Substitutions in a nanobody against a HEAT repeat protein

The target is a HEAT repeat domain-containing protein from Streptosporangiaceae, possibly a single domain of it: MEVVKDYPDTRFGVALNKTVPIEVLRELARDKDSRVRSMVAPKNKATADILASLADDEDEGIHQQVAGHTNTPTEVVVPLLEDSWEEVRQMARWNLARRGHSIE

The starting nanobody, numbered sequentially along its chain, is: QVQLQESGGGLVQAGGSLRLSCAASGSKKKFLNMGWYRQAPGKQRELVAAITRRGRTAYANSVKGRFTISRDNAANTVYLQMNSLKPEDTAVYYCNVFHRKSRYMAIHYWGQGTQVTVSS

Predicted structure:
């Protein structure tokens, strides 16, 4: 973790690893570099708490990944119905619909 | 800090109606989303209905046409009108409100729940 903080390219390498422990993913989800955080968001093993924190990210691409992720809690997806970017809103509608909800 | 006061639950016969209310107090916060979730014994908590600040709504397919969500932004209160109630609607109903404290801090508040029981 300390090596990752000092060397951004190393953090990308850690984020690409499919065997990364969940606790490391949690730390990378809070990285100052949005490119690192964006590699965490699509991970199948990203947990509900990781996705909830990423739902507030400044990067709209990360919001889109969160809005469509299977593990994102429904109450975290609902606010994304009014995200500033249309692609995020559409993904939130899609995810809620596949969970059995009608959006008006 | 924020306190949620749920009311309106109880026992009702199938076909009957109930109106749930959830008032948020303890601050002058503007809530972005308000909603109702329910959990029956042995089942996962599910969304029943949610409403955004702009008025967009989401409903579980199983309640669409029977339940109506609404909100009073001045009172920080969300309502759920439940008509044509069925035994399958029996559950503990939880209020949820969403507030963004800062760009990096968003908070979901949950009520303690109110029991709705629909007898046949």
């Amino acid at each position: 973790m300390e090596v990752v903080k000092d060397y951004p390219d190393t953090r990308f390498g850690v984020a690409l690893n499919k065997t990364v422990p969940i606790e490391v993913l949690r730390e990378l989800a809070r990285d100052k570099d949005s490119r690192v955080r964006s590699m965490v968001a699509p991970k199948n093993k990203a947990t509900a708490d990781i996705l909830a924190s990423l739902a507030d990210d400044e990067d709209e691409g990360i919001h889109q990944q969160v809005a469509g992720h299977t593990n994102t809690p429904t109450e975290v997806v609902v606010p994304l119905l009014e995200d500033s970017w249309e692609e995020v809103r559409q993904m939130a509608r899609w995810n809620l619909a596949r969970r059995g909800h009608s959006i008006e | 800090q924020v306190q949620l006061q749920e009311s309106g639950g109880g026992l009702v016969q199938a076909g009957g109606s109930l109106r749930l209310s959830c008032a948020a107090s303890g601050s002058k916060k503007k809530f972005l989303n308000m909603g109702w979730y329910r959990q029956a014994p042995g089942k996962q908590r599910e969304l029943v209905a949610a409403i955004t600040r702009r008025g967009r709504t989401a409903y579980a397919n199983s309640v669409k046409g029977r339940f109506t969500i609404s909100r009073d932004n001045a009172a920080n209160t969300v309502y759920l009108q439940m008509n044509s109630l069925k035994p399958e609607d029996t559950a503990v109903y939880y209020c949820n409100v969403f507030h963004r404290k800062s760009r990096y801090m968003a908070i979901h508040y949950w009520g303690q729940g109110t029991q709705v029981t629909v007898s046949s």

Every structure and every effect on binding described here comes from computation, and none has been measured in an experiment.

1. Q: What do Met105Arg and Ala106Ser, both in the binder's CDR3, do to the starting design? A: The candidate is predicted to bind more tightly and becomes the parent. Arg105 only grazes the target's Asp56, as methionine did. Ser106 keeps alanine's backbone hydrogen bond to Asp56 and adds one from its side chain. A hydroxyl is a good partner for a carboxylate, and a nearby positive charge may also help, but the two effects cannot be separated here.

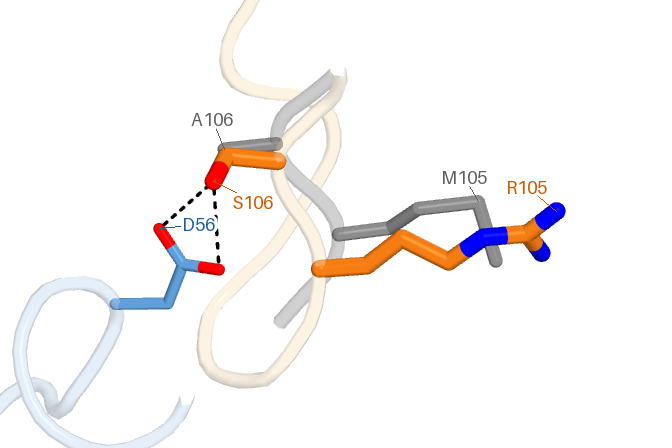
Ala106Ser and Met105Arg are shown near Asp56, with old side chains in gray, new ones in orange and target residues in blue. Here and below, any dashes link polar atoms that lie close in one sampled model; the text follows the consensus of the predictions, so the two can differ.

2. Q: How does the binder fare with Phe98Tyr and Arg103Leu in CDR3? A: It scores below the parent, which is retained. Tyr98 still rests against the target's Pro79 and gains a hydrogen bond to Asp56. Arg103 lay at the fringe of Asp56, and leucine makes only glancing contact with Asp56 and Glu58. Although the binder's Arg54 also gains a backbone hydrogen bond to the target's Glu82, the new bonds bring no net benefit, and the contacts do not say why.

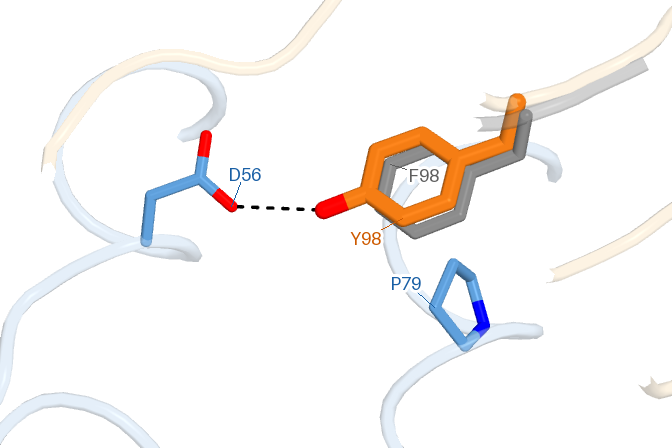
Phe98Tyr is shown with the target's Asp56 and Pro79.

3. Q: What follows from Tyr59Asn in CDR2 together with Ser106Phe in CDR3? A: The pair is expected to reduce affinity and is dropped. Asn59 preserves the backbone pairing with the target's Ser102 but loses tyrosine's contact with Glu104. Phe106 gives up serine's hydrogen bonds to the target's Asp56 and merely brushes Ala55 and Asp56. A bulky nonpolar ring is a poor match for a carboxylate, though either loss could account for the result.

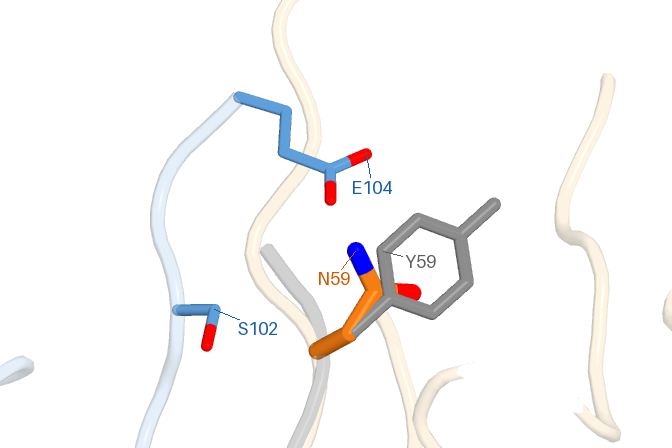
Tyr59Asn is shown with the target's Ser102 and Glu104.

4. Q: What is the effect of Arg54Lys in CDR2 and Arg105Lys in CDR3? A: Together they are predicted to be neutral, so the parent stays. Lys54 lies against the target's Glu82, as arginine did, and now forms a salt bridge with it. Lys105 remains at the edge of the target's Asp56. Both substitutions conserve charge, and the new bridge may add little because exposed charges are already well solvated by water.

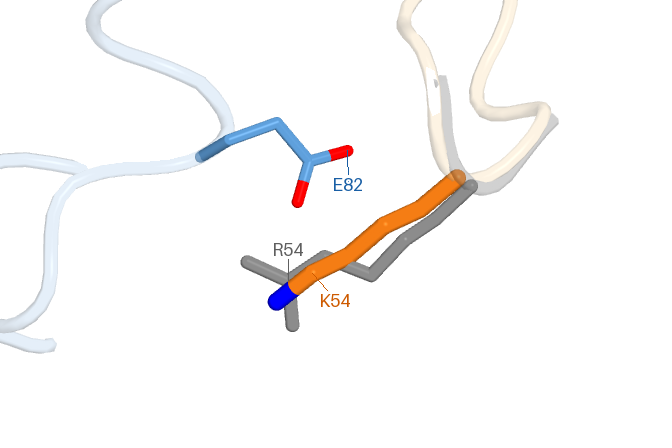
Arg54Lys is shown beside the target's Glu82.

5. Q: How do Asn33Trp in CDR1 and His108Ile in CDR3 compare with the parent? A: This candidate is predicted to bind more weakly and is set aside. Asn33 sits against the target's Val78 and Pro79, and tryptophan extends that contact to Leu81 and Glu82. Ile108 touches the target's Glu75, as histidine did, but cannot offer it a polar partner. That mismatch or crowding by the large indole may outweigh the broader contact.

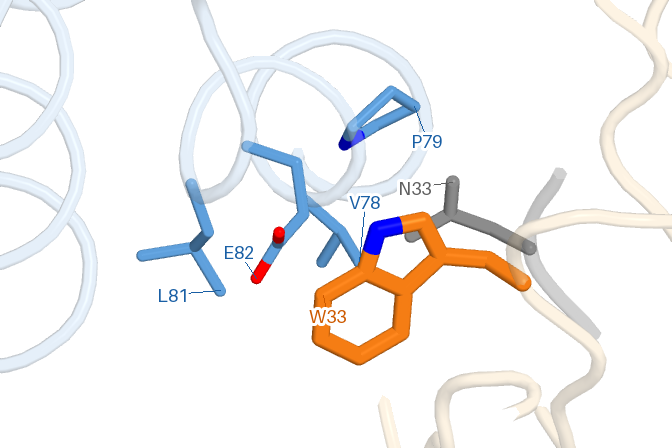
Asn33Trp is shown with the target's Val78, Pro79, Leu81 and Glu82.

6. Q: What does Phe98Arg in CDR3 do on its own? A: It is predicted to be deleterious, and the parent is unchanged. Arginine maintains the contact with the target's Pro79 and forms a salt bridge with Asp56, while the binder's framework Asn61 gains a hydrogen bond to the backbone of the target's Ser102. These gains do not explain the decline. Possibly an aromatic ring fits against proline better in this parent than a flexible, charged chain does.

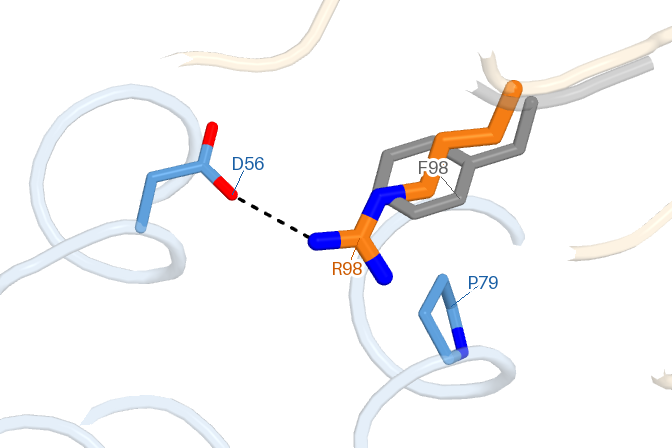
Phe98Arg is shown with the target's Asp56 and Pro79.

7. Q: What happens with Asn33Lys in CDR1 and Arg103Ser in CDR3? A: The candidate scores far below the parent and is discarded. The complex can no longer be modelled reliably, so the new contacts are unknown. In the parent, Asn33 meets the target's nonpolar Val78 and Pro79, whereas Arg103 hardly reaches Asp56. Forcing a charge against that nonpolar patch is a plausible cause, but this pair alone cannot establish it.

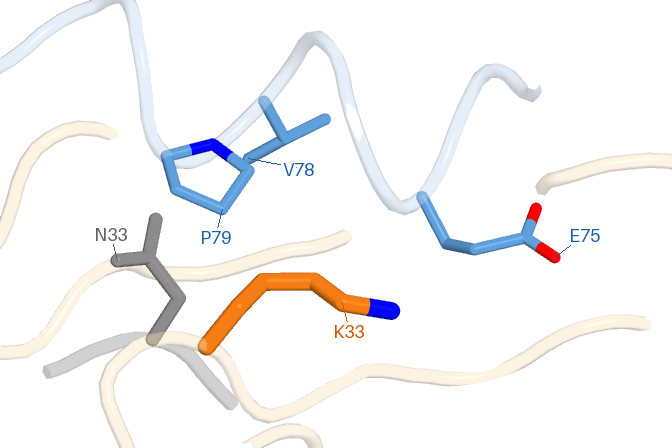
Asn33Lys is shown with the target's Glu75, Val78 and Pro79.

8. Q: How does the binder respond to Arg54Leu in CDR2 and Arg103Tyr in CDR3? A: Predicted binding is about the same, and the parent is kept. Leu54 leans on the target's Glu82 much as arginine did. Tyr103 has no persistent contact with the target, where arginine had only a marginal one with Asp56. Since both positive charges go without a net cost, neither appears essential, even beside this acidic surface.

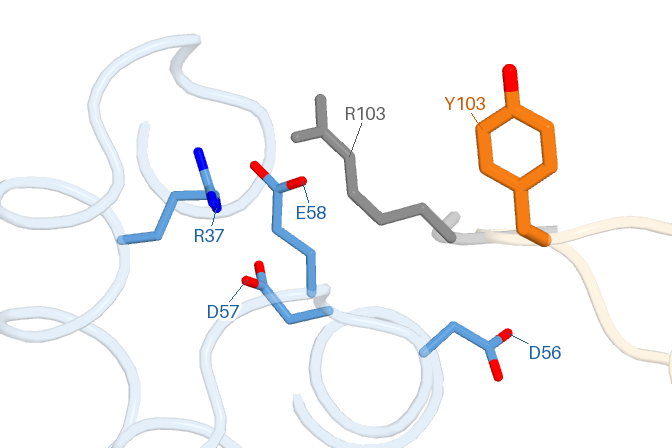
Arg103Tyr is shown with the target's Arg37, Asp56, Asp57 and Glu58.

9. Q: What comes of Thr52Gly in CDR2 with His108Lys in CDR3? A: They are expected to reduce affinity sharply and are not kept. Glycine loses threonine's hydrogen bond and close contact with the target's Glu82, although the binder's Arg53 gains a backbone bond there. Lys108 leaves the target's Glu75, despite their opposite charges, and just skims Val76. The binder's Asn33 also loses the target's Pro79, and its Ala50 loses Val78, suggesting a wider loosening that either substitution could have started.

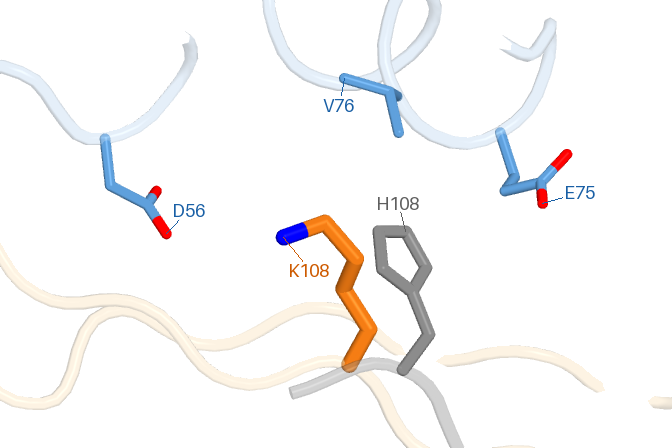
His108Lys is shown with the target's Asp56, Glu75 and Val76.

10. Q: Where do Thr52Leu in CDR2 and Arg100Phe in CDR3 leave the design? A: It scores level with the parent, which stays in place. Leu52 trades the hydrogen bond to the target's Glu82 for nonpolar contact spanning Val78, Leu81 and Glu82. Phe100 loses arginine's salt bridge to the target's Asp56 and finds no stable partner. Elsewhere, the binder's Ala50 loses Val78 and its Arg54 gains a backbone bond to Glu82. Gains and losses may cancel, or each may be small.

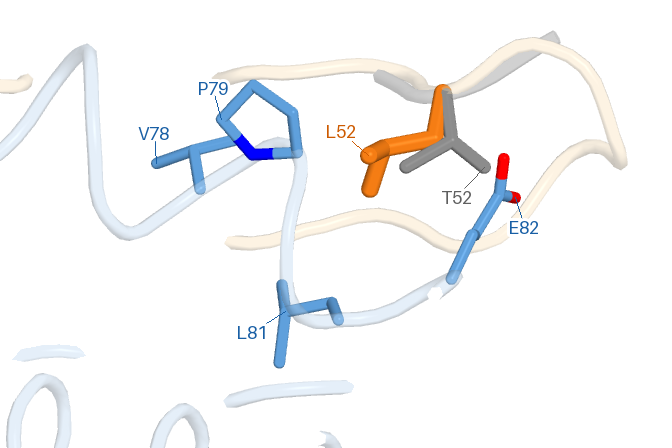
Thr52Leu is shown with the target's Val78, Pro79, Leu81 and Glu82.

11. Q: What does Arg105Lys in CDR3 do by itself? A: It is predicted to be neutral and is not carried forward. Both side chains make only faint contact with the target's Asp56, so the exact shape of the positive group seems unimportant. This also suggests that Arg54Lys was close to neutral in candidate 4, salt bridge notwithstanding.

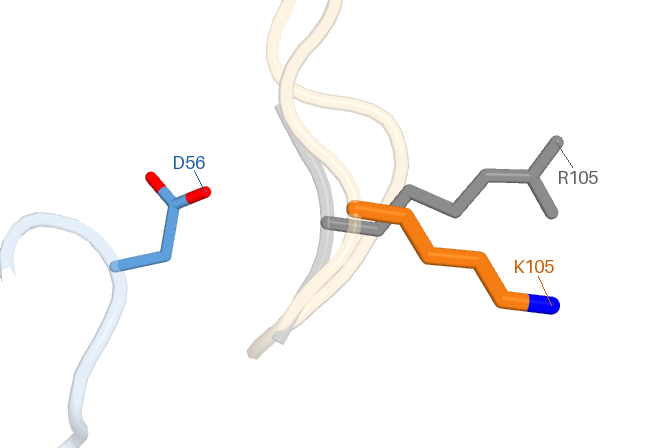
Arg105Lys is shown near the target's Asp56.

12. Q: What results from Arg56Phe in CDR2 and His108Asp in CDR3? A: The candidate is predicted to bind much more weakly, so the parent stands. The binder's Arg56 lay against the target's Ile103, close to the like-charged Arg93. Phenylalanine removes that clash of charges but leaves Ile103 for Glu82, and the binder's Arg54 gains a backbone bond to Glu82. Asp108 puts a negative charge beside the target's Glu75, where histidine had fitted. This repulsion and the lost Ile103 contact are both credible causes.

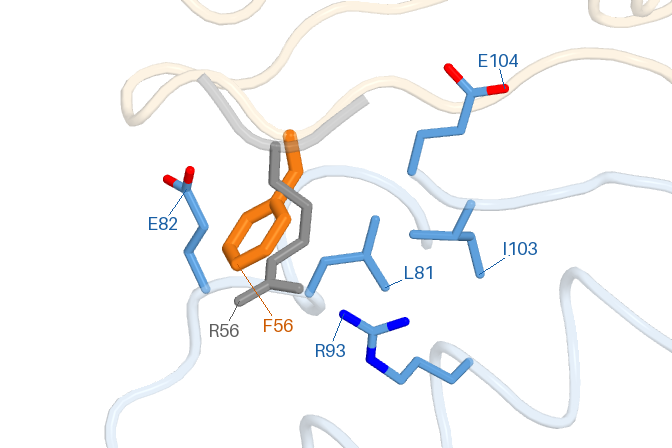
Arg56Phe is shown with the target's Leu81, Glu82, Arg93, Ile103 and Glu104.

13. Q: How does Ser106Thr in CDR3 affect the design? A: It scores below the parent, and serine is retained. Threonine makes the same backbone and side-chain hydrogen bonds to the target's Asp56, so the contacts offer no explanation. Its extra methyl group may crowd the site or restrict the loop, which would also fit the decline seen in the candidate carrying the larger Phe106.

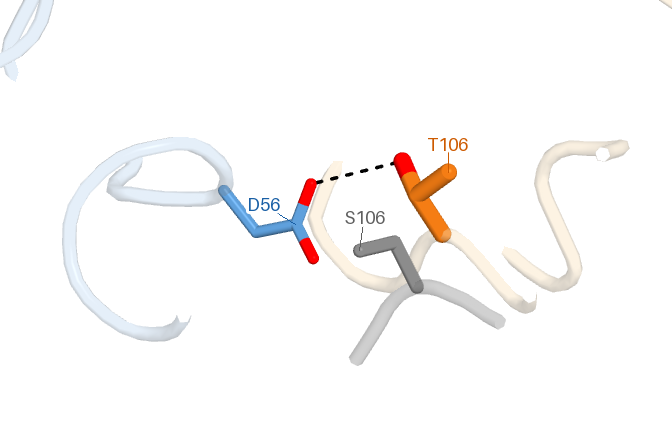
Ser106Thr is shown beside the target's Asp56.

14. Q: What do Arg103Ser and Arg105Lys, both in CDR3, do together? A: No appreciable change in affinity is expected, and the parent remains. Ser103 gives up arginine's slight contact with the target's Asp56, while Lys105 keeps its own. Because Arg105Lys alone was neutral, Arg103Ser appears harmless too. That points to Asn33Lys as the likely source of the large drop in candidate 7.

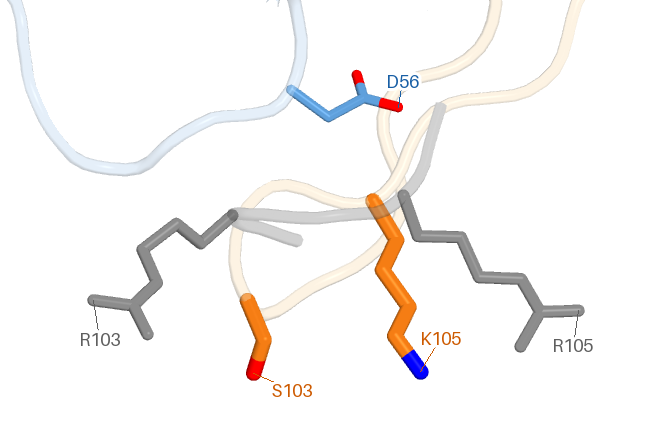
Arg103Ser and Arg105Lys are shown near the target's Asp56, with the old binder laid onto the new pose.

15. Q: How does the design fare with Arg54Glu in CDR2 and Arg100Leu in CDR3? A: The pair is predicted to be deleterious and is dropped. Glu54 still touches the target's Glu82, but now brings acid against acid. Leu100 forfeits the salt bridge to the target's Asp56 and makes no lasting contact. Neutral candidates have carried Lys54, Leu54 or Phe100, so the negative charge at position 54 is the likelier cause, though it is not tested alone.

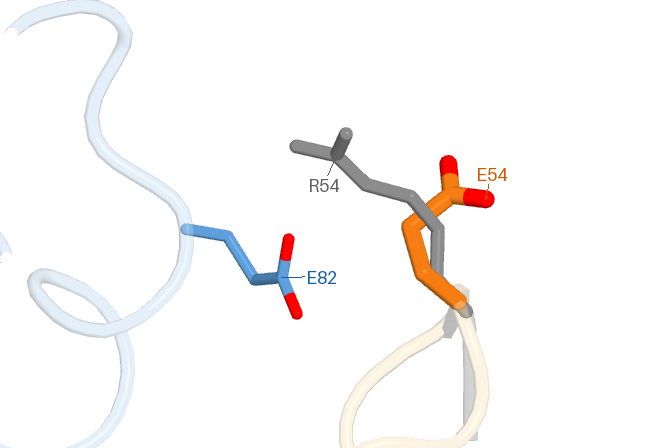
Arg54Glu is shown beside the target's Glu82.

16. Q: What is the effect of Thr57Leu in CDR2? A: It is expected to enhance affinity, and this candidate becomes the parent. Leucine keeps the backbone pairing with the target's Glu104 but loses threonine's side-chain hydrogen bond to it. Elsewhere, the binder's Arg54 gains a backbone bond to the target's Glu82, its Asn61 bonds to the backbone of Ser102, and its His108 reaches Val76. Leucine makes no new contact itself, so the benefit may come from a subtle reseating of the binder.

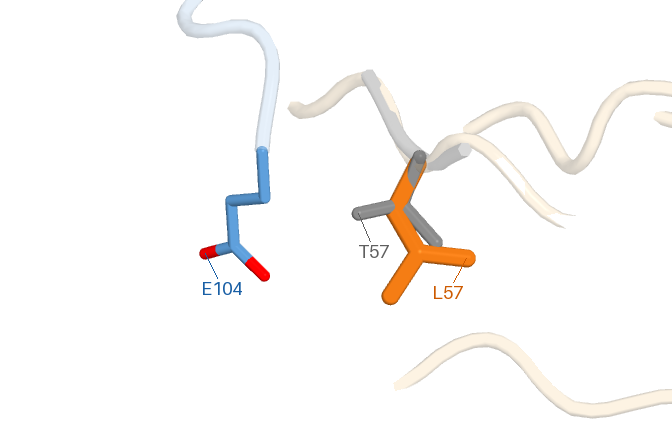
Thr57Leu is shown beside the target's Glu104.

17. Q: What happens when this parent receives Ala58Val in CDR2 and Phe98Arg in CDR3? A: The candidate is predicted to bind more tightly, and both substitutions are kept. Ala58 scarcely reached the target's Ser102 and Ile103, whereas valine settles against Ile103, a good nonpolar match. Arg98 again touches the target's Pro79 and forms a salt bridge with Asp56. The binder's Arg56 loses contact with the target's Leu81, its Lys64 loses a salt bridge to Glu104, and its His108 leaves Val76. Phe98Arg alone was unfavorable in an earlier parent, so Val58 may supply the gain, but arginine could behave differently alongside Leu57 and Val58.

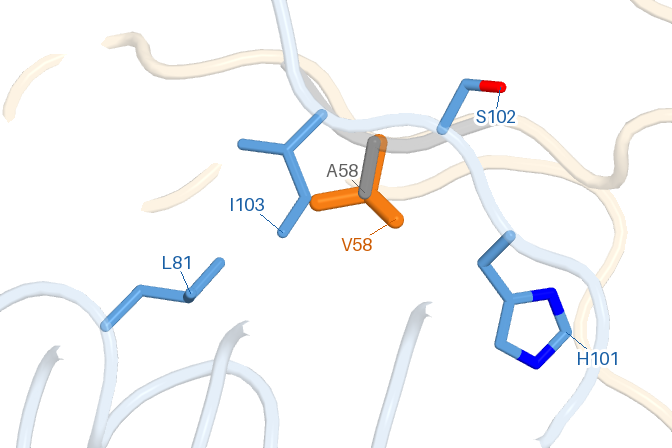
Ala58Val is shown with the target's Leu81, His101, Ser102 and Ile103.

Candidate 17 is the best design overall. It carries Thr57Leu, Ala58Val, Phe98Arg, Met105Arg and Ala106Ser, has a confidently modelled interface, and is predicted to bind far more tightly than the starting nanobody.

Its sequence is: QVQLQESGGGLVQAGGSLRLSCAASGSKKKFLNMGWYRQAPGKQRELVAAITRRGRLVYANSVKGRFTISRDNAANTVYLQMNSLKPEDTAVYYCNVRHRKSRYRSIHYWGQGTQVTVSS

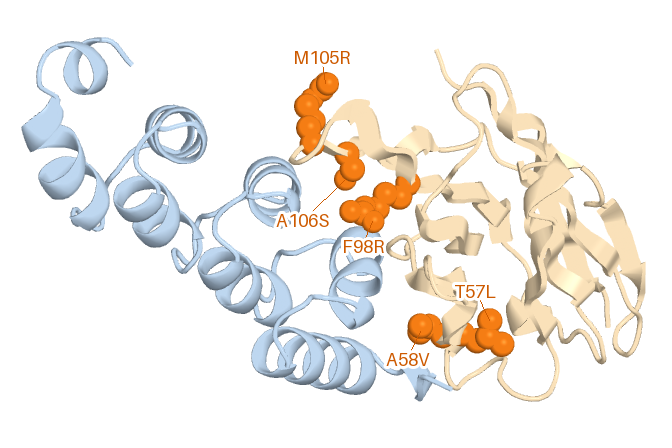
The final complex is shown with the target in pale blue, the binder in pale orange and the side chains that differ from the start as orange spheres.

What does this target want from a binder? The predictions favor backbone pairing of binder residues 57, 59 and 61 with the target's terminal stretch from Gly100 to Glu104. Here they favor leucine at 57 and, less certainly, valine at 58 against the target's Ile103, with Arg56 and Tyr59 retained.

Along the target's helical surface, the favored binder keeps a modest, uncharged Asn33 by Pro79, threonine or perhaps leucine at 52 by Glu82, and His108 by Glu75. Every candidate that replaces Asn33 or His108 scores lower, though always with another substitution present. The binder's framework Tyr37 and Trp110 also cover Glu75, and its Leu47 meets Thr74 and His101, but these positions are untested.

At the target's Asp56, the predictions favor serine at binder position 106 over threonine, with either arginine or lysine at 105. Position 103 is tolerant, and Arg98 has support only in the final combination.

The predictions argue against acidic binder residues facing the target's Glu75 or Glu82, lysine or tryptophan at 33, glycine at 52 and bulk at 106, mostly on evidence from paired substitutions. They also show that an added hydrogen bond or salt bridge does not by itself mean tighter predicted binding.